The target was a phenylalanine-tRNA ligase class II N-terminal domain-containing protein from Psychrobacter, possibly a single domain of it: MTNPAATNDLSALPTLSSELNELNEAQLTDFASAAEALILQVTDARTLQDLRVQLTGKKSPLTGWSKQMGKLDADDKKTYGGWLHEVRSRIQQALSDQQQQLEVAALNAKLEAESIDITLPARGGQKAICIP

The starting binder was a nanobody (VHH) of 120 residues: QVQLQESGGGLVQAGGSLRLSCAASGSISSIDIYGWYRQAPGKQRELVAHSYDDGSTYYADSVKGRFTISRDNAKNTVYLQMNSLKPEDTAVYYCNALIEDYSGVVNEYWGQGTQVTVSS

In silico complex, binder last:
């Protein structure tokens, strides 16, 4: 590990049962909150992509729980479906928000580098492209 | 990379029927769960139906007996047959799916929505 500020520390996530029917709402809510906190700490695109795979990929806990939905009875499908949808929505929104922040930061850095590359003694005419 | 596109919405009289379709395209290795959601103006999006990969389904109480979800895995398409429509079914209907792409990432994808309007 060469850059602690850019690393993913998945040990901050609660260790929850792999069996969906053993989970409760508070446990899933805490998992989402811990995942959001991890996402907010990420400062580079490569690390964010790695975290996206770890949280939402084929082998993630969230995917494993989702694949168990079909075996639940109707009341549990409604209950756990709602809980998993909320957890997934929070994590995917946090990933999307953080991705956008990193993209804006990268674009601003590129626009600054292009402005510095202008050969004039002072910064003449604007070449900046502002993206919110 | 993956896109979901709904179709089949429109204006219908109360008591009528509509069939919504949603086609998934792009980098699709497998589709685990299809869903239909709806959002009426000023309301939160709500789950209407799920189709799971084991063939089982789920329906919200408000639509049981009136709506039927089905899937065609060969065409990567899910359907929602909506019968006995009521004005309270008026909403934008969204297709949703949990999809594994060719890179092995599993994500939830959403369509852009199709308007269903049920007049009294």
């Amino acid at each position: 590990m060469t850059n602690p500020a850019a690393t993913n520390d998945l040990s901050a996530l609660p260790t929850l049962s792999s069996e969906l029917n053993e989970l409760n709402e508070a446990q899933l809510t805490d998992f989402a909150s811990a995942a959001e906190a991890l996402i907010l700490q990420v400062t580079d695109a490569r690390t964010l992509q790695d975290l996206r795979v770890q949280l939402t990929g084929k082998k993630s806990p969230l995917t494993g729980w989702s694949k168990q939905m079909g075996k639940l009875d109707a009341d549990d499908k409604k209950t756990y479906g709602g809980w998993l949808h909320e957890v997934r929505s929070r994590i995917q929104q946090a990933l999307s928000d953080q991705q956008q922040q990193l993209e804006v930061a990268a674009l601003n850095a590129k626009l600054e580098a292009e402005s510095i590359d202008i050969t004039l003694p002072a910064r003449g005419g604007q070449k900046a492209i502002c993206i919110p | 990379q993956v896109q979901l596109q709904e179709s089949g919405g429109g204006l219908v009289q109360a008591g009528g029927s509509l069939r919504l379709s949603c086609a998934a395209s792009g980098s699709i290795s497998s589709i685990d769960i299809y869903g239909w959601y709806r959002q009426a103006p000023g309301k939160q999006r709500e789950l209407v139906a799920h189709s799971y990969d084991d063939g089982s389904t789920y329906y919200a109480d408000s639509v049981k007996g009136r709506f039927t979800i089905s899937r065609d895995n060969a065409k990567n398409t899910v359907y929602l047959q909506m019968n006995s429509l009521k004005p309270e079914d008026t909403a934008v209907y969204y297709c949703n799916a949990l999809i594994e792409d060719y890179s092995g990432v599993v994500n939830e994808y959403w369509g852009q929505g199709t308007q269903v309007t049920v007049s009294s």

The site lay mostly on the target's helices and was rich in positive charge. It included a helical stretch bearing Gln49, Arg52, Val53 and Thr56, a loop at Gly57 and Lys58, and further helical residues from Thr63 to Gln92, among them Lys67, Lys71, Lys77 and Arg88. Residues are numbered sequentially along each chain, without an antibody numbering scheme. However plausible they seem, the structures and binding effects described here were all computed, and none was measured.

## Trial 1: Y52L

The mutation Y52L, in the binder's CDR2, made the modelled interaction much stronger. The starting nanobody could not be placed reliably on the target, whereas the variant took up a defined position with Leu52 against the target's Lys67. Lysine carries its charge at the end of a hydrocarbon stem, which a leucine can cover. The aromatic ring of tyrosine may have been too bulky for this spot. The Leu52 design became the reference, the running best on which further mutations were made.

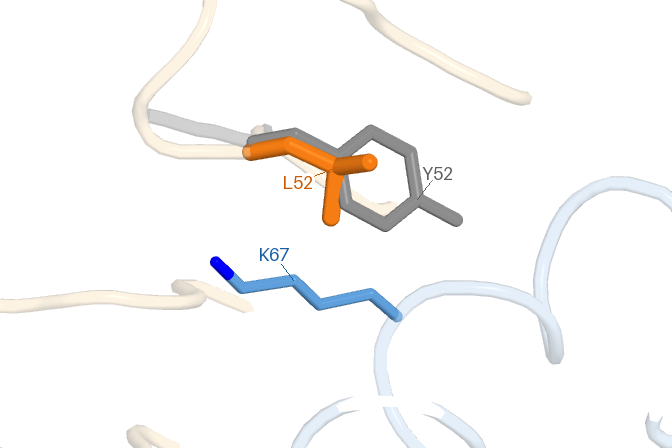
Y52L beside the target's Lys67, with the old binder laid onto the new pose, the old side chain in gray, the new one in orange and the target residue in blue. Dashes in these pictures mark polar contacts in a single prediction; only those that persist from model to model count as bonds in the text.

## Trial 2: D32W

With D32W in CDR1, the modelled interaction became much weaker. In the reference, Asp32 had rested against the target's Lys58 and formed a salt bridge with it; the variant had no dependable binding geometry. Tryptophan removed the charge and introduced a large, rigid ring system, and this trial could not separate the two effects.

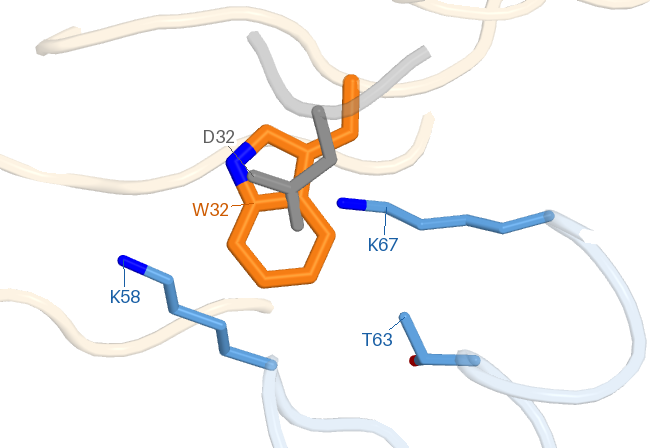
D32W with the target's Lys58, Thr63 and Lys67.

## Trial 3: L52F

L52F returned an aromatic ring to this CDR2 position and greatly weakened the modelled interaction. Leu52 had lain against the target's Lys67, but with Phe52 the binder's placement was again uncertain. Since phenylalanine lacks tyrosine's hydroxyl and behaved similarly, the ring itself was the likelier difficulty. Leu52 was retained.

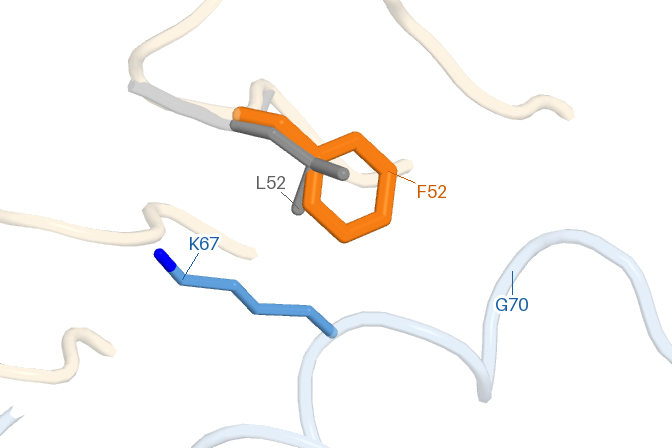
L52F, with the variant laid onto the earlier design's pose, near the target's Lys67 and Gly70.

## Trial 4: S103V

The CDR3 mutation S103V gave a weaker modelled interaction than the reference. Ser103 had made a hydrogen bond to the target's Gln49, while Val103 only grazed Gln49 and Val53. A valine side chain can neither donate nor accept a hydrogen bond, and it apparently found too little nonpolar surface to compensate.

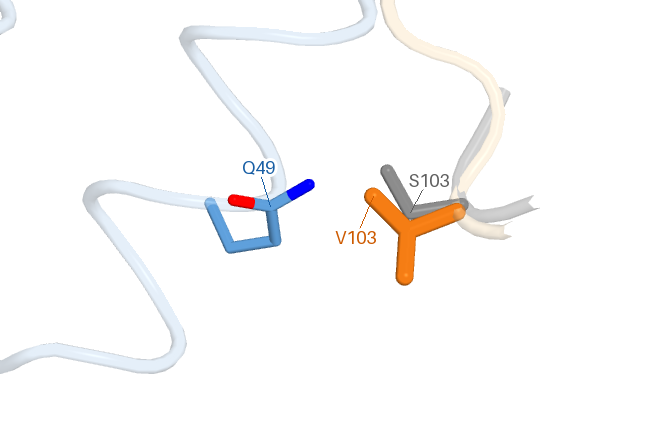
S103V beside the target's Gln49.

## Trial 5: L98V

Shortening a CDR3 side chain through L98V left the modelled interaction much weaker. Leu98 had made only glancing contact with the target's Ser66 and Arg88, yet the valine variant could not be positioned with confidence. Such light contacts did not explain so large a loss. Leucine may have supported the conformation of CDR3 in a way that the shorter, beta-branched valine could not.

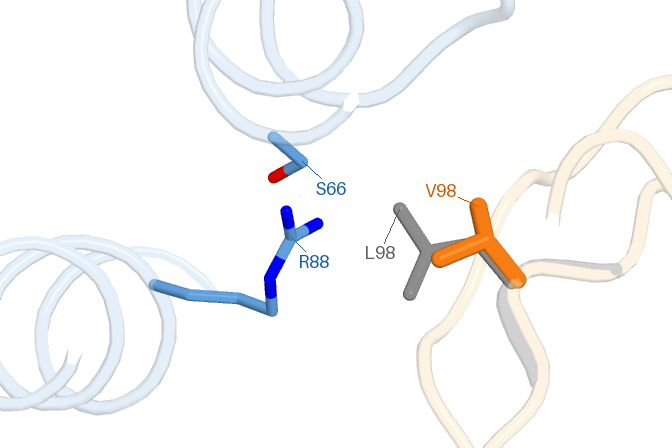
L98V, with the variant laid onto the earlier design's pose, near the target's Ser66 and Arg88.

## Trial 6: H50F and V106Y

Together, H50F in CDR2 and V106Y in CDR3 weakened the modelled interaction sharply. His50 had contacted the target's Met69. Val106 had sat against the target's Gly57 and Lys58, with its backbone hydrogen-bonded to that of Thr56. No reliable arrangement emerged for the double mutant. Backbone pairing requires a close approach, which a tyrosine might have obstructed, but neither mutation was tested alone.

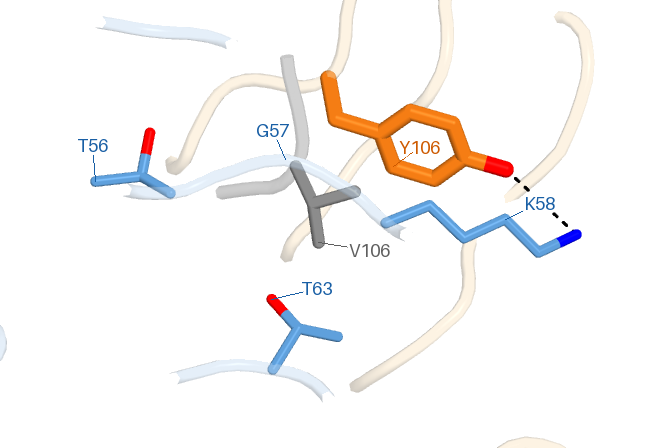
V106Y with the target's Thr56, Gly57, Lys58 and Thr63.

## Trial 7: D32F and G104S

Combining D32F in CDR1 with G104S in CDR3 left the modelled interaction essentially unchanged. Phe32 gave up the salt bridge to the target's Lys58 but spread across Lys58, Thr63 and Lys67. Ser104, like the glycine before it, only brushed the target. Elsewhere, the binder's Asp53 lost its salt bridge to Lys58, Glu100 lost its contact with that lysine, and Ser103 bonded to Gln49 through its backbone instead of its side chain.

Broader packing may have offset the lost charge pairs, although the share of each mutation was unknown. The result also suggested that the trouble with Trp32 had involved size as well as charge. The reference stayed as it was.

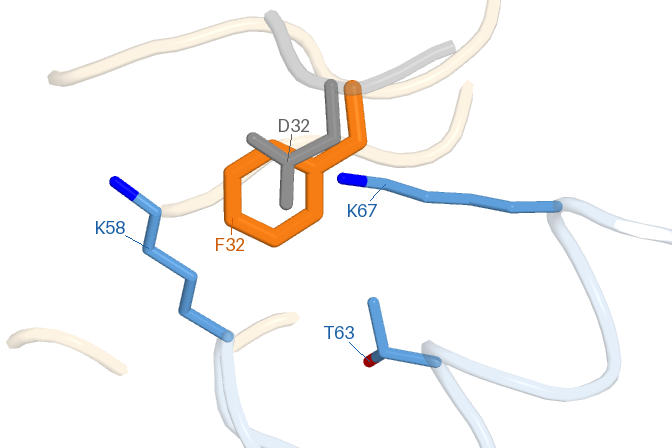
D32F with the target's Lys58, Thr63 and Lys67.

## Trial 8: S103D

After S103D in CDR3, the modelled interaction was weaker. Like valine, aspartate lost the hydrogen bond to the target's Gln49 and made only marginal contact with Gln49 and Val53. The binder's Asn107 also lost its hydrogen bond to the target's Gln92. The small, neutral serine seemed to fit better than either replacement, and the site's overall positive charge was not enough to favor an acid here.

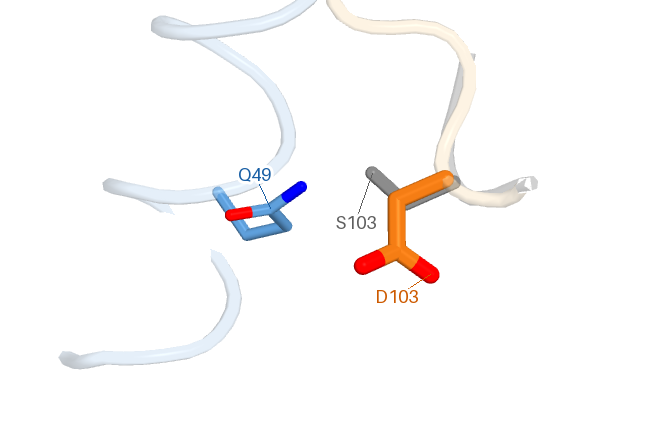
S103D beside the target's Gln49.

## Trial 9: Y58D and G104K

The modelled interaction grew stronger with Y58D in CDR2 and G104K in CDR3. Tyr58 had leaned on the target's Gly70 and Lys71; Asp58 stayed against Gly70 and formed a salt bridge with Lys71. Gly104 had scarcely reached the target's Val53, Gly57 and Lys58, whereas Lys104 packed against Val53, presumably through its hydrocarbon stem.

Either the charge pair or the added packing could have supplied the gain, which came despite the loss of the hydrogen bond from the binder's Ser103 to Gln49. Both mutations were carried into the new reference.

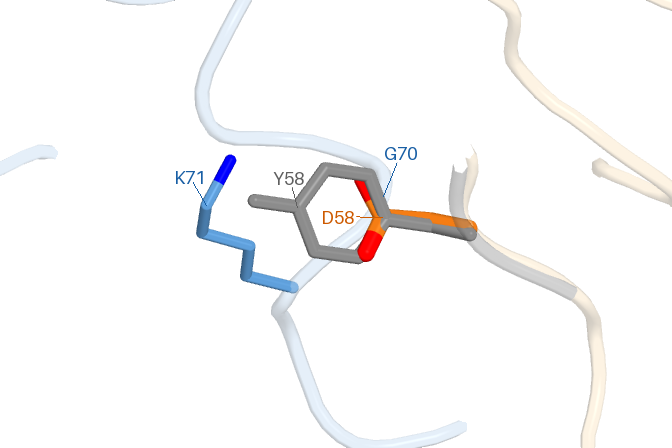
Y58D with the target's Gly70 and Lys71.

## Trial 10: K104N

K104N, at the newly changed CDR3 position, weakened the modelled interaction. Lysine's packing against the target's Val53 gave way to faint contacts with Val53, Gly57 and Lys58, much like those of the original glycine. Because Asp58 was still present, the comparison indicated that Lys104 made a contribution of its own. Reach was a plausible reason, as glycine, serine and asparagine had all fallen short of packing on Val53.

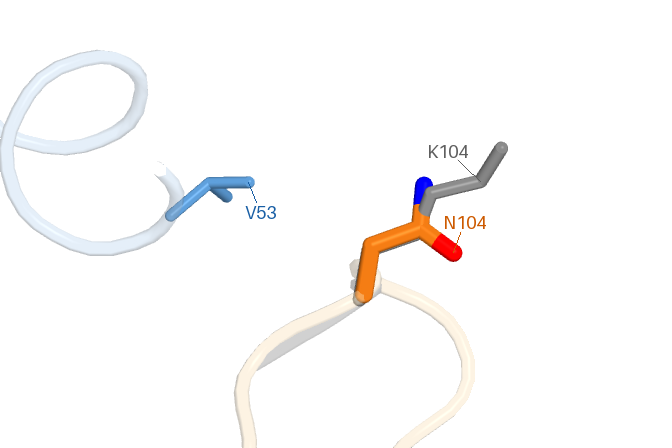
K104N beside the target's Val53.

## Trial 11: L52D and D58S

Two CDR2 mutations, L52D and D58S, produced a weaker modelled interaction. Asp52 replaced leucine's packing on the target's Lys67 with a salt bridge. Ser58 lost the salt bridge to the target's Lys71, but remained against Gly70 and hydrogen-bonded to its backbone.

The binder also gained hydrogen bonds from Gln44 to Lys78 and from the Ser103 backbone to Gln49, and a contact from His50 to Gly70, while its Ile33 parted from Ser66. The new polar contacts, which carry a cost in displaced water, apparently did not repay what was lost. The decline could not be assigned to either mutation alone.

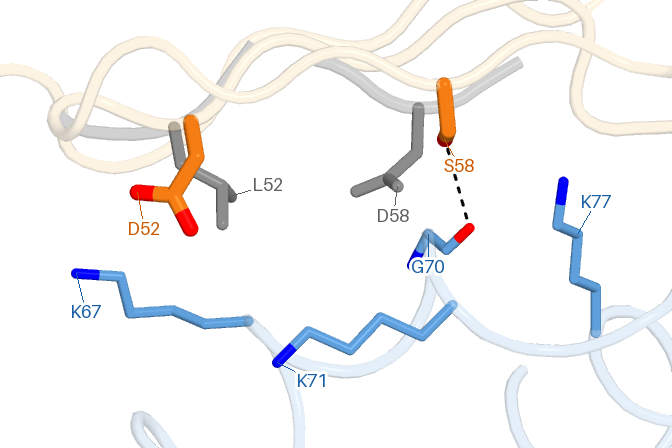
D58S and L52D with the target's Lys67, Gly70, Lys71 and Lys77.

## Trial 12: I33Q and H50L

Pairing I33Q in CDR1 with H50L in CDR2 made the modelled interaction far weaker. Ile33 had covered the target's Ser66 and Lys67, but Gln33 kept only Lys67, and position 50 moved from the target's Met69 to Lys71.

The changes extended to the binder's framework, where Leu47 left Lys77 for Gly70, Tyr37 met Gly70, and Gln44 met Ala74. In CDR2, Leu52 came off Lys67 and Asp53 lost its salt bridge to Lys58. The pattern suggested that the pair had shifted the nanobody into a less favorable seating.

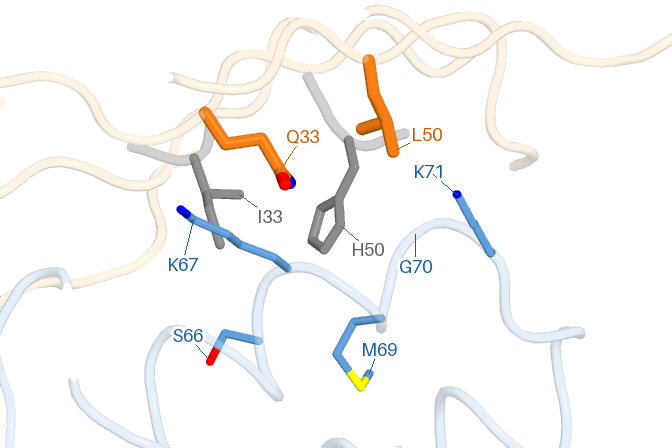
I33Q and H50L with the target's Ser66, Lys67, Met69, Gly70 and Lys71.

## Trial 13: D53R

The charge reversal D53R in CDR2 greatly weakened the modelled interaction. Asp53 had formed salt bridges with the target's Lys58 and Lys67, whereas Arg53 brought a positive charge close to Lys58. The binder also lost the salt bridge from Asp32 to Lys58 and the packing of Leu52 on Lys67 and Lys104 on Val53. A new contact between its Trp110 and the target's His85 did not make up for these. Repulsion probably unsettled the surrounding interface.

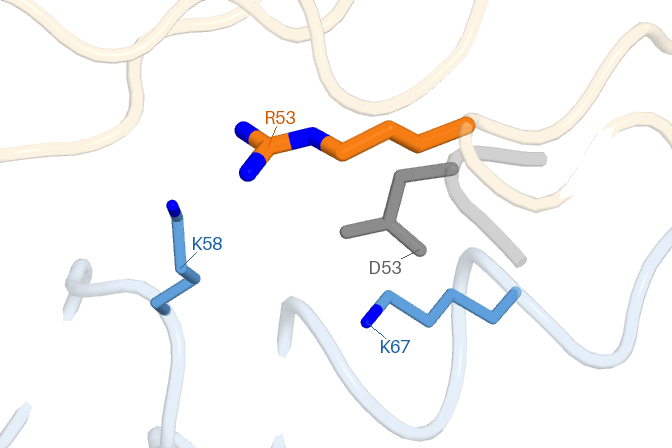
D53R with the target's Lys58 and Lys67.

## Trial 14: I33Y

When I33Y was introduced in CDR1, the modelled interaction became much weaker. Tyr33 kept isoleucine's contact with the target's Lys67 but lost Ser66, and the binder's Leu47 separated from Lys77. The same losses had appeared in the double mutant containing Gln33. The compact, branched shape of isoleucine therefore seemed to help seat the binder against this helix.

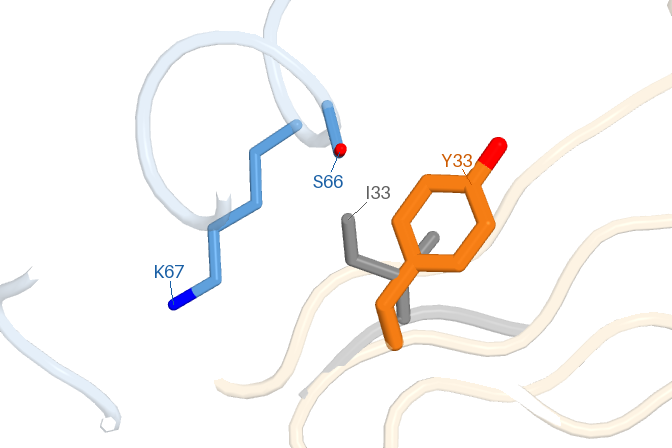
I33Y with the target's Ser66 and Lys67.

## Trial 15: D32E

D32E lengthened the CDR1 acid by one methylene group and strengthened the modelled interaction. Glu32 preserved aspartate's packing and salt bridge with the target's Lys58 and added a salt bridge to Lys67. The binder's Asp53 let go of Lys58 but remained paired with Lys67. The extra length apparently allowed one carboxylate to serve both lysines, combining a reach like that of Phe32 with the charge of Asp32. This design became the reference.

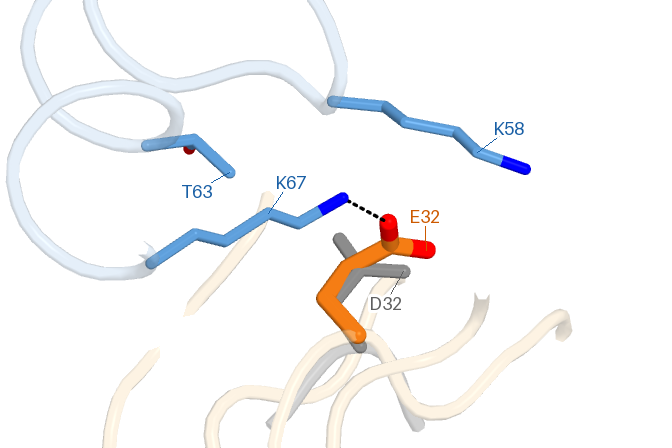
D32E with the target's Lys58, Thr63 and Lys67.

## Trial 16: D58E

The same lengthening in CDR2, D58E, made the modelled interaction weaker. In the reference, Asp58 lay against the target's Gly70 and Lys71 and formed a salt bridge with the lysine. Glu58 retained only the Gly70 contact. With the charge unchanged, geometry was the likely cause: the longer chain seemed unable to place its carboxylate suitably for Lys71.

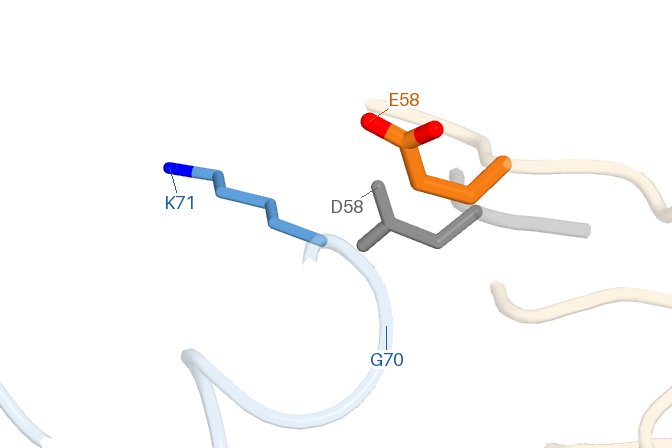
D58E with the target's Gly70 and Lys71.

## Trial 17: D58R

With D58R at the same position, the modelled interaction was far weaker than that of the reference. Arg58 touched the target's Gly70 and hydrogen-bonded to its backbone, but lost both the packing and the salt bridge with Lys71. A positive charge in the neighborhood of that lysine may explain why arginine cost more than glutamate. Of the residues tried here, only aspartate formed the salt bridge.

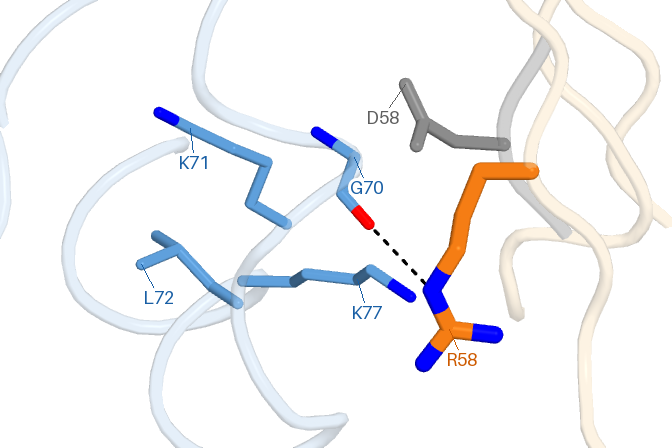
D58R with the target's Gly70, Lys71, Leu72 and Lys77.

## The resulting design and the target's preferences

The best design overall was that of trial 15, carrying D32E, Y52L, Y58D and G104K: QVQLQESGGGLVQAGGSLRLSCAASGSISSIEIYGWYRQAPGKQRELVAHSLDDGSTDYADSVKGRFTISRDNAKNTVYLQMNSLKPEDTAVYYCNALIEDYSKVVNEYWGQGTQVTVSS

Its modelled interaction was much stronger than that of the starting nanobody, although the interface was predicted with only moderate confidence.

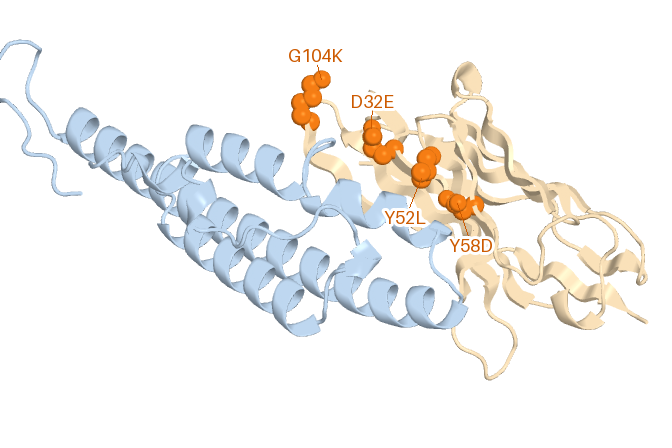
The whole final complex, with the target in pale blue, the binder in pale orange and the side chains that differ from the start as orange spheres.

The predictions favored acids placed at the proper distance from the target's lysines. The binder's Glu32 paired with Lys58 and Lys67, Asp53 with Lys67, and Asp58 with Lys71. Length mattered along with charge, since glutamate was preferred at position 32 and aspartate at 58. Beside these acids, medium-sized aliphatic side chains were favored, with Ile33 and Leu52 both lying against Lys67.

In CDR3, the predictions favored leucine at 98, a small serine at 103 near the target's Gln49, and a side chain at 104 long enough to reach Val53. The binder's Val106 paired its backbone with Thr56 and covered the adjoining loop. Further binder contacts, never tested by mutation, ran from Leu47 to Lys77, Glu100 to Lys58, Val105 to Arg52, Asn107 to Gln92 and Glu108 to Arg88.

The predictions disfavored arginine at binder positions 53 and 58, aromatic rings at 33 and 52, tryptophan at 32, and an acid at 103, where it found no charged partner. On this lysine-rich surface, predicted binding was strongest when carboxylates reached the charged tips and compact nonpolar side chains packed alongside them.